# Reading a Nanobody Interface on a DUF5130 Protein, One Edit at a Time

The target is a DUF5130 family protein from the bacterium *Actinospica*; the name marks a domain of unknown function, and the chain shown may be one domain of a longer protein.

Target sequence: MAPGEATVIESAQIQRAIKIAEKRTGLNWSVFVGDLGAEPRAEALARHGALGPAAAESVLLAVDPAKHRLEIVTGSRARKRLDDRSCALAAASMAGTFAVRDLDGGIARGILALVEHVRRG

The site combines a helix carrying I14, Q15, I18, K19 and E22 with neighboring strand residues N28 to V33. Residues R47, A50, L51 and A54 form a second helical patch, and the loop around V8 and S11 lies at the edge. It is a largely greasy surface with polar and charged spots.

The binder is a nanobody, a single antibody domain that grips mainly through three loops, CDR1, CDR2 and CDR3. Its residues are numbered sequentially along the chain.

Starting binder sequence: QVQLVESGGGSVQAGGSLRLSCAASGRTFSIYAMAWFRQAPGKERENVAVINWGDGSTYYAESVKGRFTISRDNAKNTVYLQMNSLKPEDTAVYYCAALEVITTRVRDPSMYAYWGQGTQVTVSS

Folding the sequences together gives this model.
Amino acid sequence: MAPGEATVIESAQIQRAIKIAEKRTGLNWSVFVGDLGAEPRAEALARHGALGPAAAESVLLAVDPAKHRLEIVTGSRARKRLDDRSCALAAASMAGTFAVRDLDGGIARGILALVEHVRRG
Amino acid sequence: QVQLVESGGGSVQAGGSLRLSCAASGRTFSIYAMAWFRQAPGKERENVAVINWGDGSTYYAESVKGRFTISRDNAKNTVYLQMNSLKPEDTAVYYCAALEVITTRVRDPSMYAYWGQGTQVTVSS
Repeated sequence: MAPGEATVIESAQIQRAIKIAEKRTGLNWSVFVGDLGAEPRAEALARHGALGPAAAESVLLAVDPAKHRLEIVTGSRARKRLDDRSCALAAASMAGTFAVRDLDGGIARGILALVEHVRRG
Repeated sequence: QVQLVESGGGSVQAGGSLRLSCAASGRTFSIYAMAWFRQAPGKERENVAVINWGDGSTYYAESVKGRFTISRDNAKNTVYLQMNSLKPEDTAVYYCAALEVITTRVRDPSMYAYWGQGTQVTVSS
């Protein structure tokens, strides 16, 4: 991609999935797509921390499609309702989607699958 | 990283117009939207308008709808805010901001990673 032409992930599918997820769970959902660098978990944690006051109720999907890396980070309150095992299973399922080259659809389906594992306290 | 520089602020009488510009430079690869916020003395920063970087879709605060227009020029990496029919209530520092994540909370200033230094708009009676 050329600098300045931005990365427009024309993300209608992802936006729709986020809206569904927020309505059904009451949690905040965000997606970053881009370079996660050499330490993708550390980068995802930093980006999750930058989500502002609601980070504790937030789920971030951080996707590096070029390197086939995906990290799912949950805030402290979100983690009580969506555990790390469920996130790891969703991440593994979504990795197969990168190979199919339907990135937006794969992310959207991964979000909706995660929603099914969110506990209603 | 991304640097944002606003320009175009100034003083006008009520009913007048101003056009703000926000030039983005640096790595703009991961910008999903750009927005204008404003902050009046003693008040919290509030969203004025948002433009999706890709498809150009827009959002406007109700207080400015019909009077302000956000637009972009991708070739120049620049976002504009055309402000018509200005009122004394529009007096504020106007900030340009850039969004680096996909989110439904595009009006929340805490979601924005990059900010300009601000440009003053003053509307006198």

In the starting model, CDR3 does most of the work. Binder I102 nestles among target S11, I14, Q15 and V31 and pairs backbone to backbone with V31. Binder E100 forms a salt bridge with target R47 and lies against F32. Binder T104 hydrogen-bonds to target E22 and packs against I18, K19 and E22, while R105 rests on N28. From CDR1, the Y32 side chain hydrogen-bonds to the backbone of target V33; from CDR2, W53 covers V8.

Structures and binding effects alike are computed, by scoring modelled interfaces, and none is measured. Each mutant is compared with the parent sequence, meaning the best design so far.

## F29->W and I102->V

Do F29->W in CDR1 and I102->V in CDR3, made together, hurt the binder's binding?

**Prediction:** Yes, they hurt binding, and the parent sequence stays.

F29 only grazes target A6 and T7, while W29 settles against A6. V102 keeps the backbone pairing with V31 and still touches S11 and I14, but it trades Q15 for I18. Valine is smaller than isoleucine, so it may fill this greasy spot less well, though the pair leaves the blame unassigned.

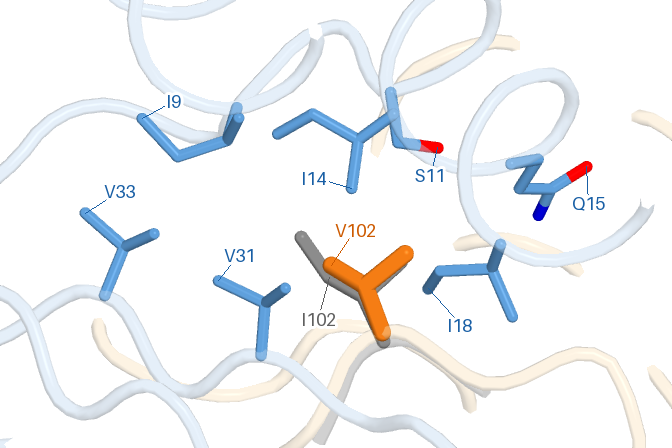
Close-up of I102->V near target I14, Q15, I18 and V31, with the old side chain gray, the new one orange and the target's residues blue. In every panel, a dashed line is a polar contact in that particular model; the text goes by what most predictions agree on, which may be fewer bonds.

## T103->F and R105->Q

T103->F with R105->Q, both in CDR3: keep or toss, binding-wise?

**Prediction:** Toss; binding worsens by a large margin, and the parent sequence stays.

Before the edits, T103 lightly touches target Q15, W29 and S30, and R105 rests on N28. The mutant has no reliable modelled placement, so its new contacts cannot be read. Phenylalanine is much bulkier than threonine and may be hard to fit here, but the loss of the arginine could matter as well.

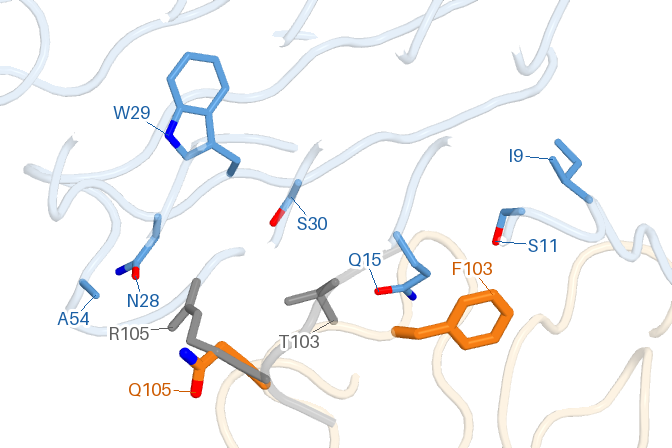
Close-up of T103->F and R105->Q, laid onto the earlier design's pose, near target Q15, N28, W29 and S30.

## I31->E and G54->Y

Do I31->E in CDR1 and G54->Y in CDR2 leave binding intact?

**Prediction:** No, together they impair binding, and the parent sequence stays.

Binder I31 has slight contact with target T7, and E31 has no lasting contact at all. G54 sits at the fringe of V8 and E10; Y54 instead brushes I9, S11 and Q15. The whole pose shifts, and binder V101 gains packing on target V31. Swapping a greasy side chain for a charged one may cost something at this edge, but the two edits are not separated.

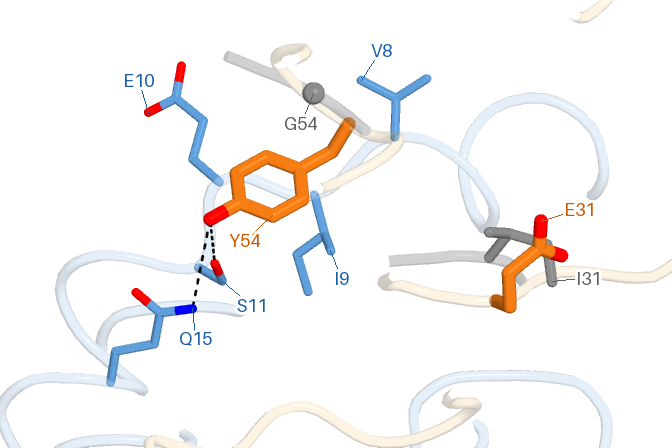
Close-up of G54->Y and I31->E near target V8, I9, E10, S11 and Q15.

## N52->K

In what direction, if any, would N52->K in CDR2 move binding to the target?

**Prediction:** Upward. The edit is carried forward into the parent sequence.

N52 has no lasting contact with the target, whereas K52 hydrogen-bonds to target Q15. There is a price: T104 in CDR3 no longer packs on I18 and K19. Lysine is longer than asparagine and still polar at its tip, which may let it reach Q15. As the only edit in this mutant, it accounts for the predicted gain.

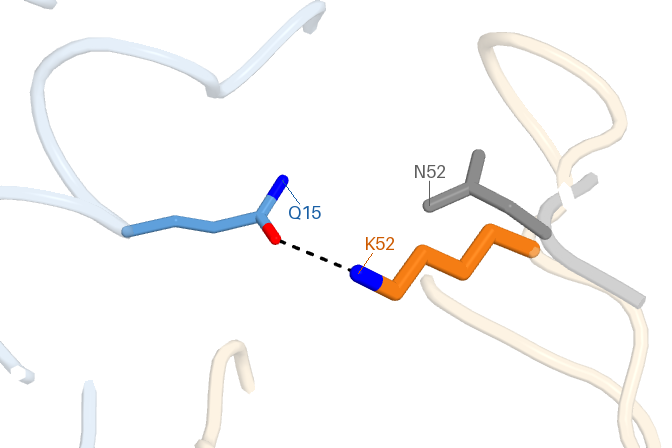
Close-up of N52->K beside target Q15.

## I102->P

Would I102->P in CDR3 disrupt binding to the target?

**Prediction:** Yes, binding is badly disrupted, and the parent sequence stays.

In the parent sequence, I102 lies against target S11, I14, I18 and V31, and its backbone pairs with that of V31. The proline mutant gives no dependable modelled pose, so there are no new contacts to compare. Proline is rigid and poorly suited to backbone hydrogen bonding, a likely reason for trouble where the backbone itself takes part.

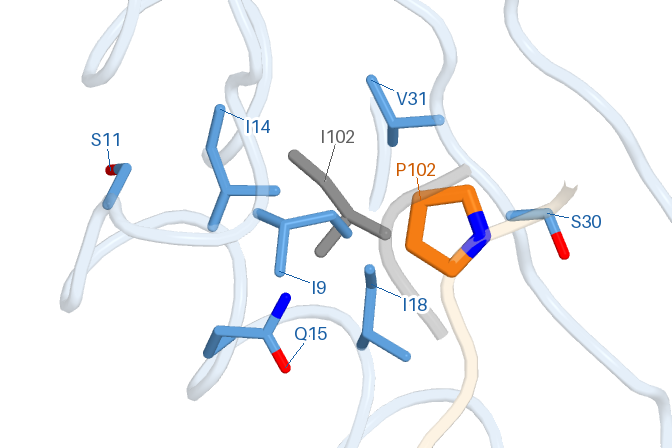
Close-up of I102->P near target S11, I14, I18 and V31.

## G54->F and I102->M

Do G54->F in CDR2 and I102->M in CDR3 hurt the binder's binding?

**Prediction:** Yes, they hurt binding, and the parent sequence stays.

F54 gains little, grazing target V8 and E10 where G54 grazes E10 alone. M102 keeps the backbone pairing with V31 and its packing on I14 and V31, but loses S11 and I18. Methionine is greasy but more flexible than isoleucine, so it may hold this spot less firmly. The drop still belongs to the pair.

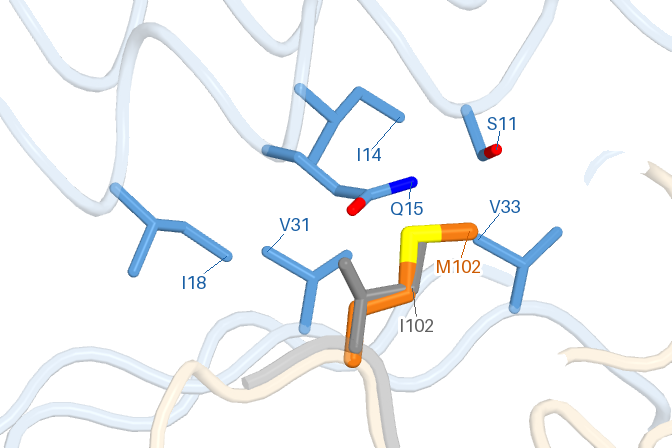
Close-up of I102->M near target S11, I14, I18 and V31.

## G26->E and D55->N

G26->E in CDR1 with D55->N in CDR2: keep or toss, binding-wise?

**Prediction:** Either. Binding is about the same, and the parent sequence stays.

Position 26 makes no lasting contact before or after. D55 places a negative charge close to target E10, also negative; N55 removes that clash of charges and just skims the same residue. Easing repulsion sounds useful, yet no net gain appears, perhaps because this contact is so marginal.

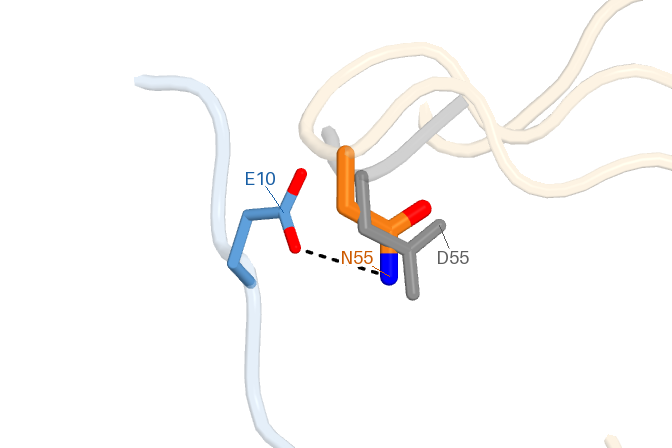
Close-up of D55->N beside target E10.

## S30->N and V101->L

Do S30->N in CDR1 and V101->L in CDR3 leave binding intact?

**Prediction:** Yes, and together they improve it. Both edits are carried forward into the parent sequence.

Binder S30 packs on target F32; N30 spreads lighter contact over F32, V33, G34 and D35. Position 101 rests on target S30 and F32 both before and after. Leucine is larger than valine and equally greasy, so it may cover that patch more fully. That is an inference, and the mutant does not show how much each edit contributes.

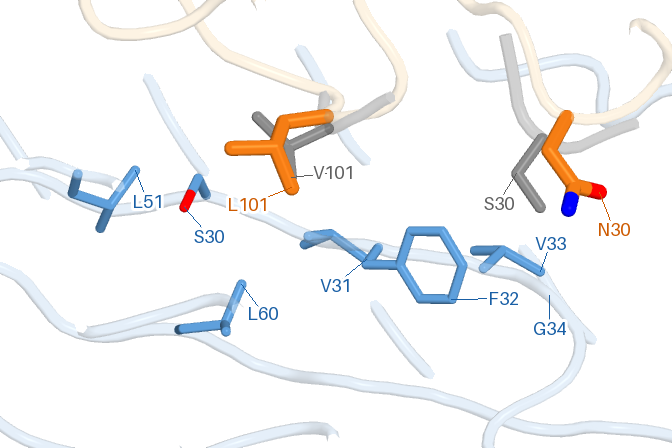
Close-up of V101->L and S30->N near target S30, F32, V33 and G34.

## K52->S and L101->W

In what direction, if any, would K52->S in CDR2 and L101->W in CDR3 move binding to the target?

**Prediction:** Downward, and far. The parent sequence stays.

S52 keeps a hydrogen bond to target Q15. W101 leaves target S30 and F32 and packs on R47, L51 and L60 instead. Meanwhile, binder Y32 loses both its hydrogen bond to Q15 and its packing there. Tryptophan's bulk may be too much for the place leucine occupies, although the serine edit cannot be cleared.

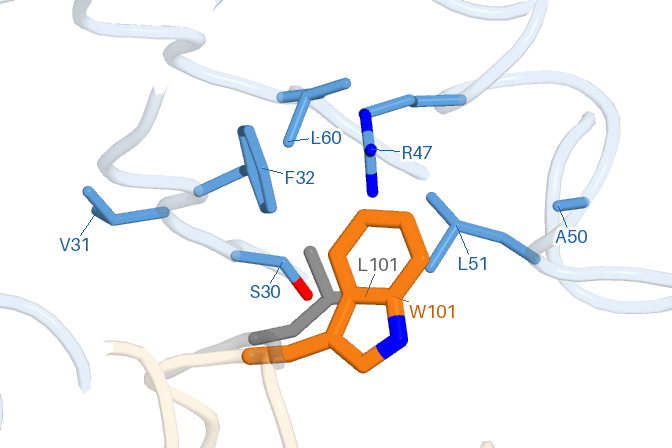
Close-up of L101->W near target S30, F32, R47, L51 and L60.

## L101->G and S110->L

Would L101->G and S110->L, both in CDR3, disrupt binding to the target?

**Prediction:** Yes, binding is severely disrupted, and the parent sequence stays.

L101 covers target S30 and F32, and S110 lightly touches A50 and L51. In the mutant, neither position can be placed with confidence. Glycine has no side chain to cover a greasy patch, which may explain part of the fall, but the leucine at 110 arrives at the same time.

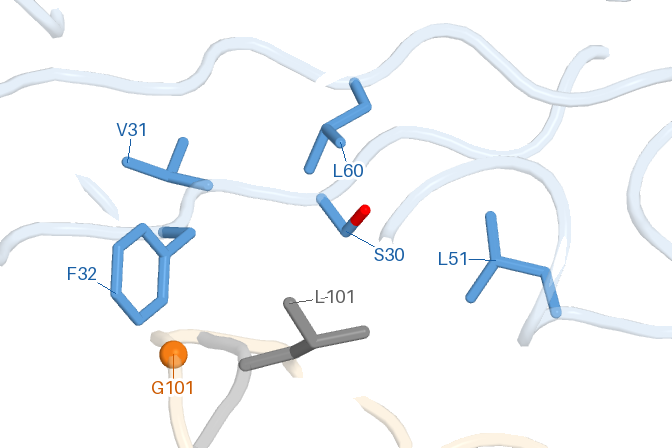
Close-up of L101->G near target S30, F32, L51 and L60.

## K52->D and I102->R

Do K52->D in CDR2 and I102->R in CDR3 hurt the binder's binding?

**Prediction:** Yes, they hurt binding, and the parent sequence stays.

D52 gives up the hydrogen bond to target Q15 and ends up near E10, another negative charge. R102 keeps the backbone pairing with V31 and packs on I14, V31 and V33, but leaves S11 and I18. The pose shifts: the backbone of T103 now hydrogen-bonds to Q15, R105 bonds to N28, and Y32 no longer packs on Q15. Putting charge into a greasy spot and like charges side by side are both plausible costs.

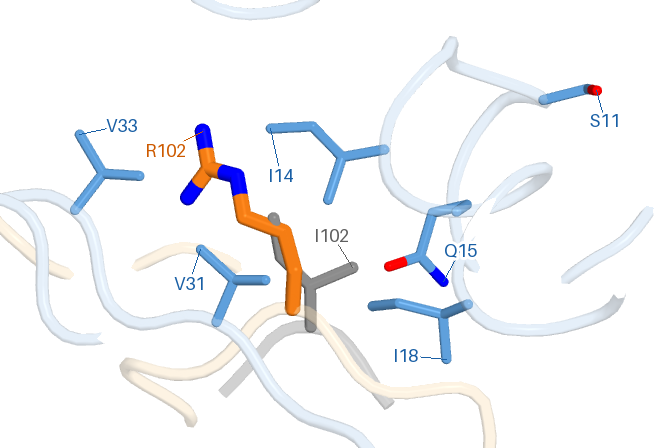
Close-up of I102->R near target I14, I18, V31 and V33.

## F29->S and M111->Y

F29->S in CDR1 with M111->Y in CDR3: keep or toss, binding-wise?

**Prediction:** Keep; binding improves. Both edits are carried forward into the parent sequence.

F29 has no lasting contact, and S29 merely skims target T7. M111 and Y111 both pack on L51. Elsewhere, R105 gains a hydrogen bond to N28. Tyrosine's aromatic ring can suit a greasy neighbor such as L51, but the contacts do not say which edit brings the benefit.

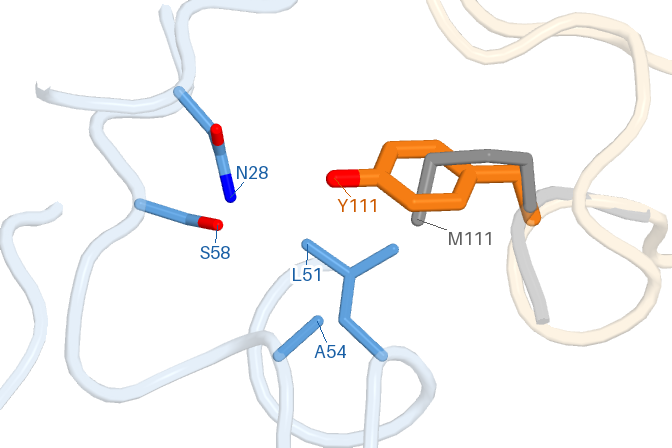
Close-up of M111->Y near target N28, L51, A54 and S58.

## I102->F

Does I102->F in CDR3 leave binding intact?

**Prediction:** No, it impairs binding, and the parent sequence stays.

F102 keeps the backbone pairing with V31 and its packing on I14 and V31. It adds S11 and V33 but loses I18, and neighboring L101 no longer packs on target S30. More greasy surface is evidently not enough in this model; the larger, flat ring may fit less well than isoleucine. Here the edit stands alone, so the predicted loss is its own.

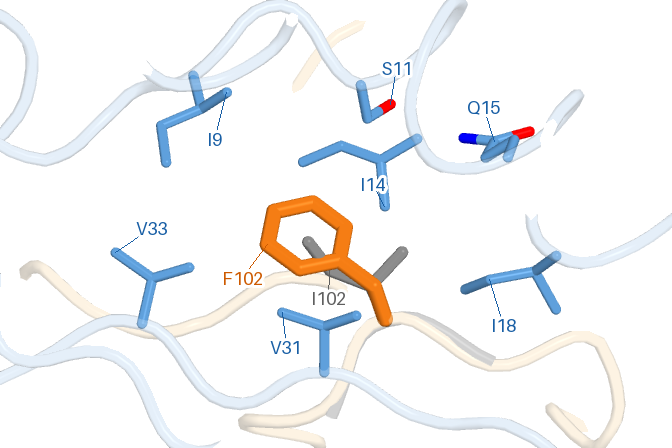
Close-up of I102->F near target S11, I14, I18, V31 and V33.

## Y32->F and G54->Y

In what direction, if any, would Y32->F in CDR1 and G54->Y in CDR2 move binding to the target?

**Prediction:** No clear direction; it stays about where it was, and so does the parent sequence.

Y32 both hydrogen-bonds to and packs on target Q15. F32 lacks the hydroxyl and keeps only the packing. Y54 now rests on V8 and E10, which G54 scarcely approached, and I102 gains contact with S11. The added packing may offset the missing hydrogen bond.

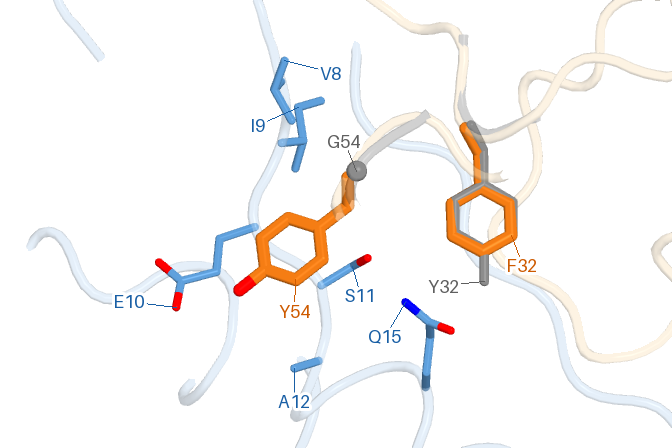
Close-up of Y32->F and G54->Y near target V8, E10, S11 and Q15.

## R105->H

Would R105->H in CDR3 disrupt binding to the target?

**Prediction:** No, binding looks about the same, and the parent sequence stays.

Arginine and histidine both hydrogen-bond to target N28 and pack on it. Y111 also picks up packing on A54, without a clear predicted benefit. Histidine is smaller but still polar, which may be all that N28 requires.

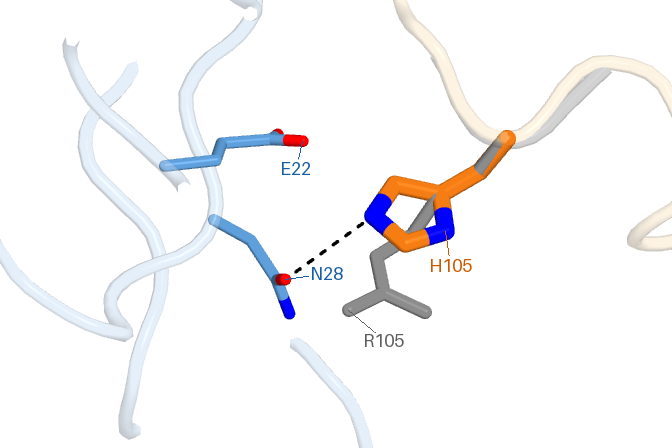
Close-up of R105->H near target E22 and N28.

## L101->S and Y111->S

Do L101->S and Y111->S, both in CDR3, hurt the binder's binding?

**Prediction:** Yes, they hurt binding, and the parent sequence stays.

S101 has only faint contact with target I9, V31 and F32, and S111 loses L51 entirely. As the pose shifts, Y32 and I102 pack on I9, and E100 pairs backbone to backbone with V33. Against those gains, Y32 loses its hydrogen bond to Q15 and R105 loses its bond to N28. Small, polar serine offers little to greasy neighbors, a likely reason for the drop.

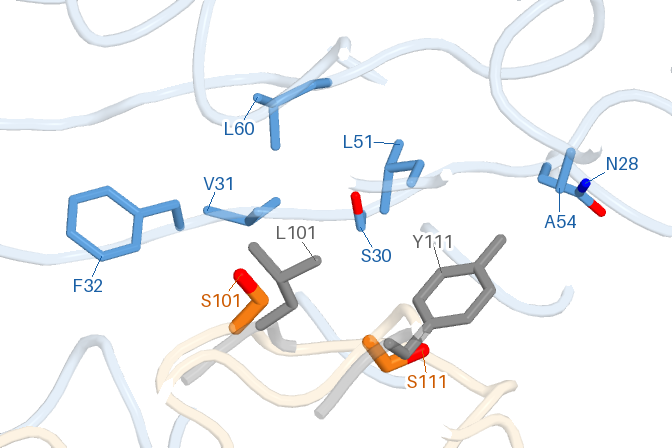
Close-up of L101->S and Y111->S near target S30, F32, L51 and A54.

## T103->S

T103->S in CDR3: keep or toss, binding-wise?

**Prediction:** Either. Binding is about the same, and the parent sequence stays.

Both side chains make the same light contact with target I18, W29 and S30. Serine is threonine without one methyl group, so a small effect is unsurprising.

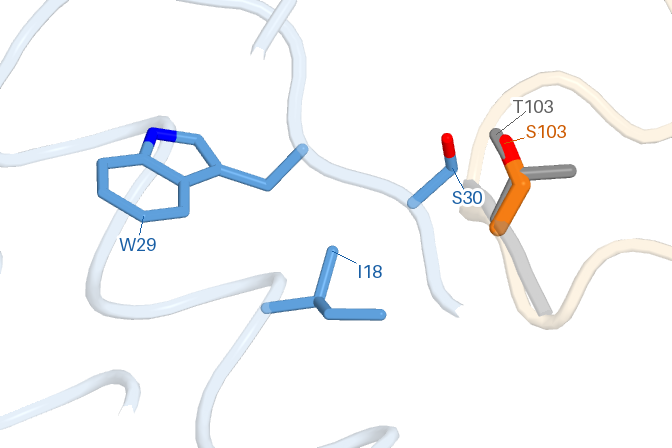
Close-up of T103->S near target I18, W29 and S30.

## T103->S and S110->T

Does T103->S, now joined by S110->T in the same loop, leave binding intact?

**Prediction:** Yes, essentially untouched, and the parent sequence stays.

S103 behaves as it does alone. T110 packs on target L51, where S110 only grazes A50 and L51, and I102 gains contact with S11. These extra contacts bring no clear predicted gain, perhaps because a single added methyl is a small change.

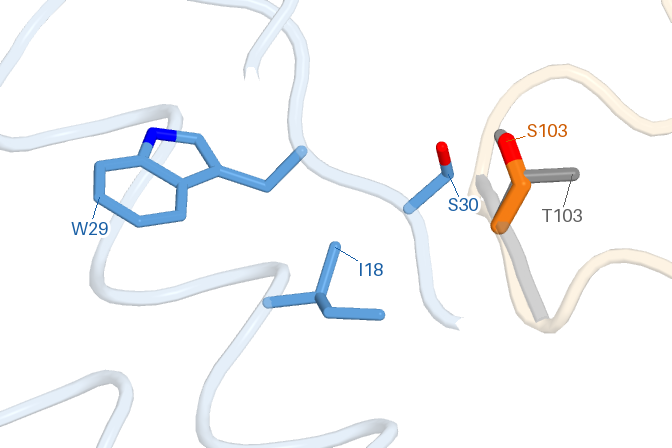
Close-up of T103->S, from the mutant that also carries S110->T, near target I18, W29 and S30.

## The final design

The best design overall carries F29->S, S30->N, N52->K, V101->L and M111->Y. Its predicted binding is far better than the starting binder's, and its modelled interface is confident.

Final binder sequence: QVQLVESGGGSVQAGGSLRLSCAASGRTSNIYAMAWFRQAPGKERENVAVIKWGDGSTYYAESVKGRFTISRDNAKNTVYLQMNSLKPEDTAVYYCAALELITTRVRDPSYYAYWGQGTQVTVSS

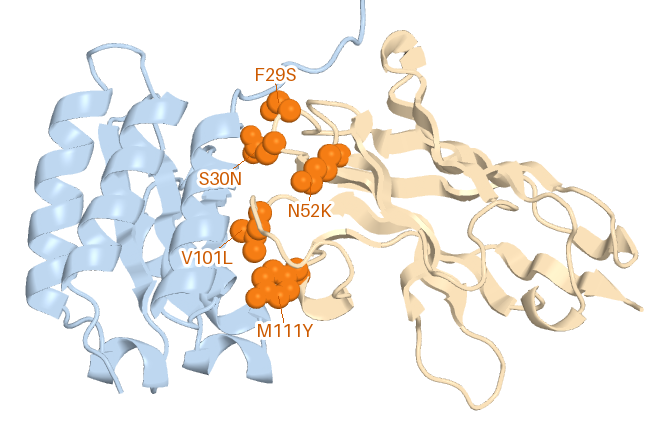
The whole final complex, with the target pale blue, the binder pale orange and the side chains that differ from the start shown as orange spheres.

## What this target wants from a binder

The predictions favor a greasy CDR3 core. At 102, isoleucine is preferred over every replacement tried; proline and phenylalanine fail on their own, while valine, methionine and arginine fail alongside other edits. At 101, leucine suits target S30 and F32, while mutants with tryptophan, glycine or serine do worse, always with a partner edit. Tyrosine at 111 looks favorable against L51, with the same caution.

Polar anchors surround that core. Lysine at 52, reaching Q15, has the clearest support, since it helps alone. Position 105 accepts arginine or histidine facing N28. E100, paired with target R47, and T104, bonded to E22, remain unchanged throughout, so keeping them is sensible but untested.

Other places look tolerant: serine replaces threonine at 103 without harm, and 32 can probably do without its hydroxyl. The predictions advise against proline or charge at 102, acid at 52 near target E10, and bulk at 103, the last two resting on paired edits. New contacts alone are a poor guide, because several mutants gain them without any predicted improvement.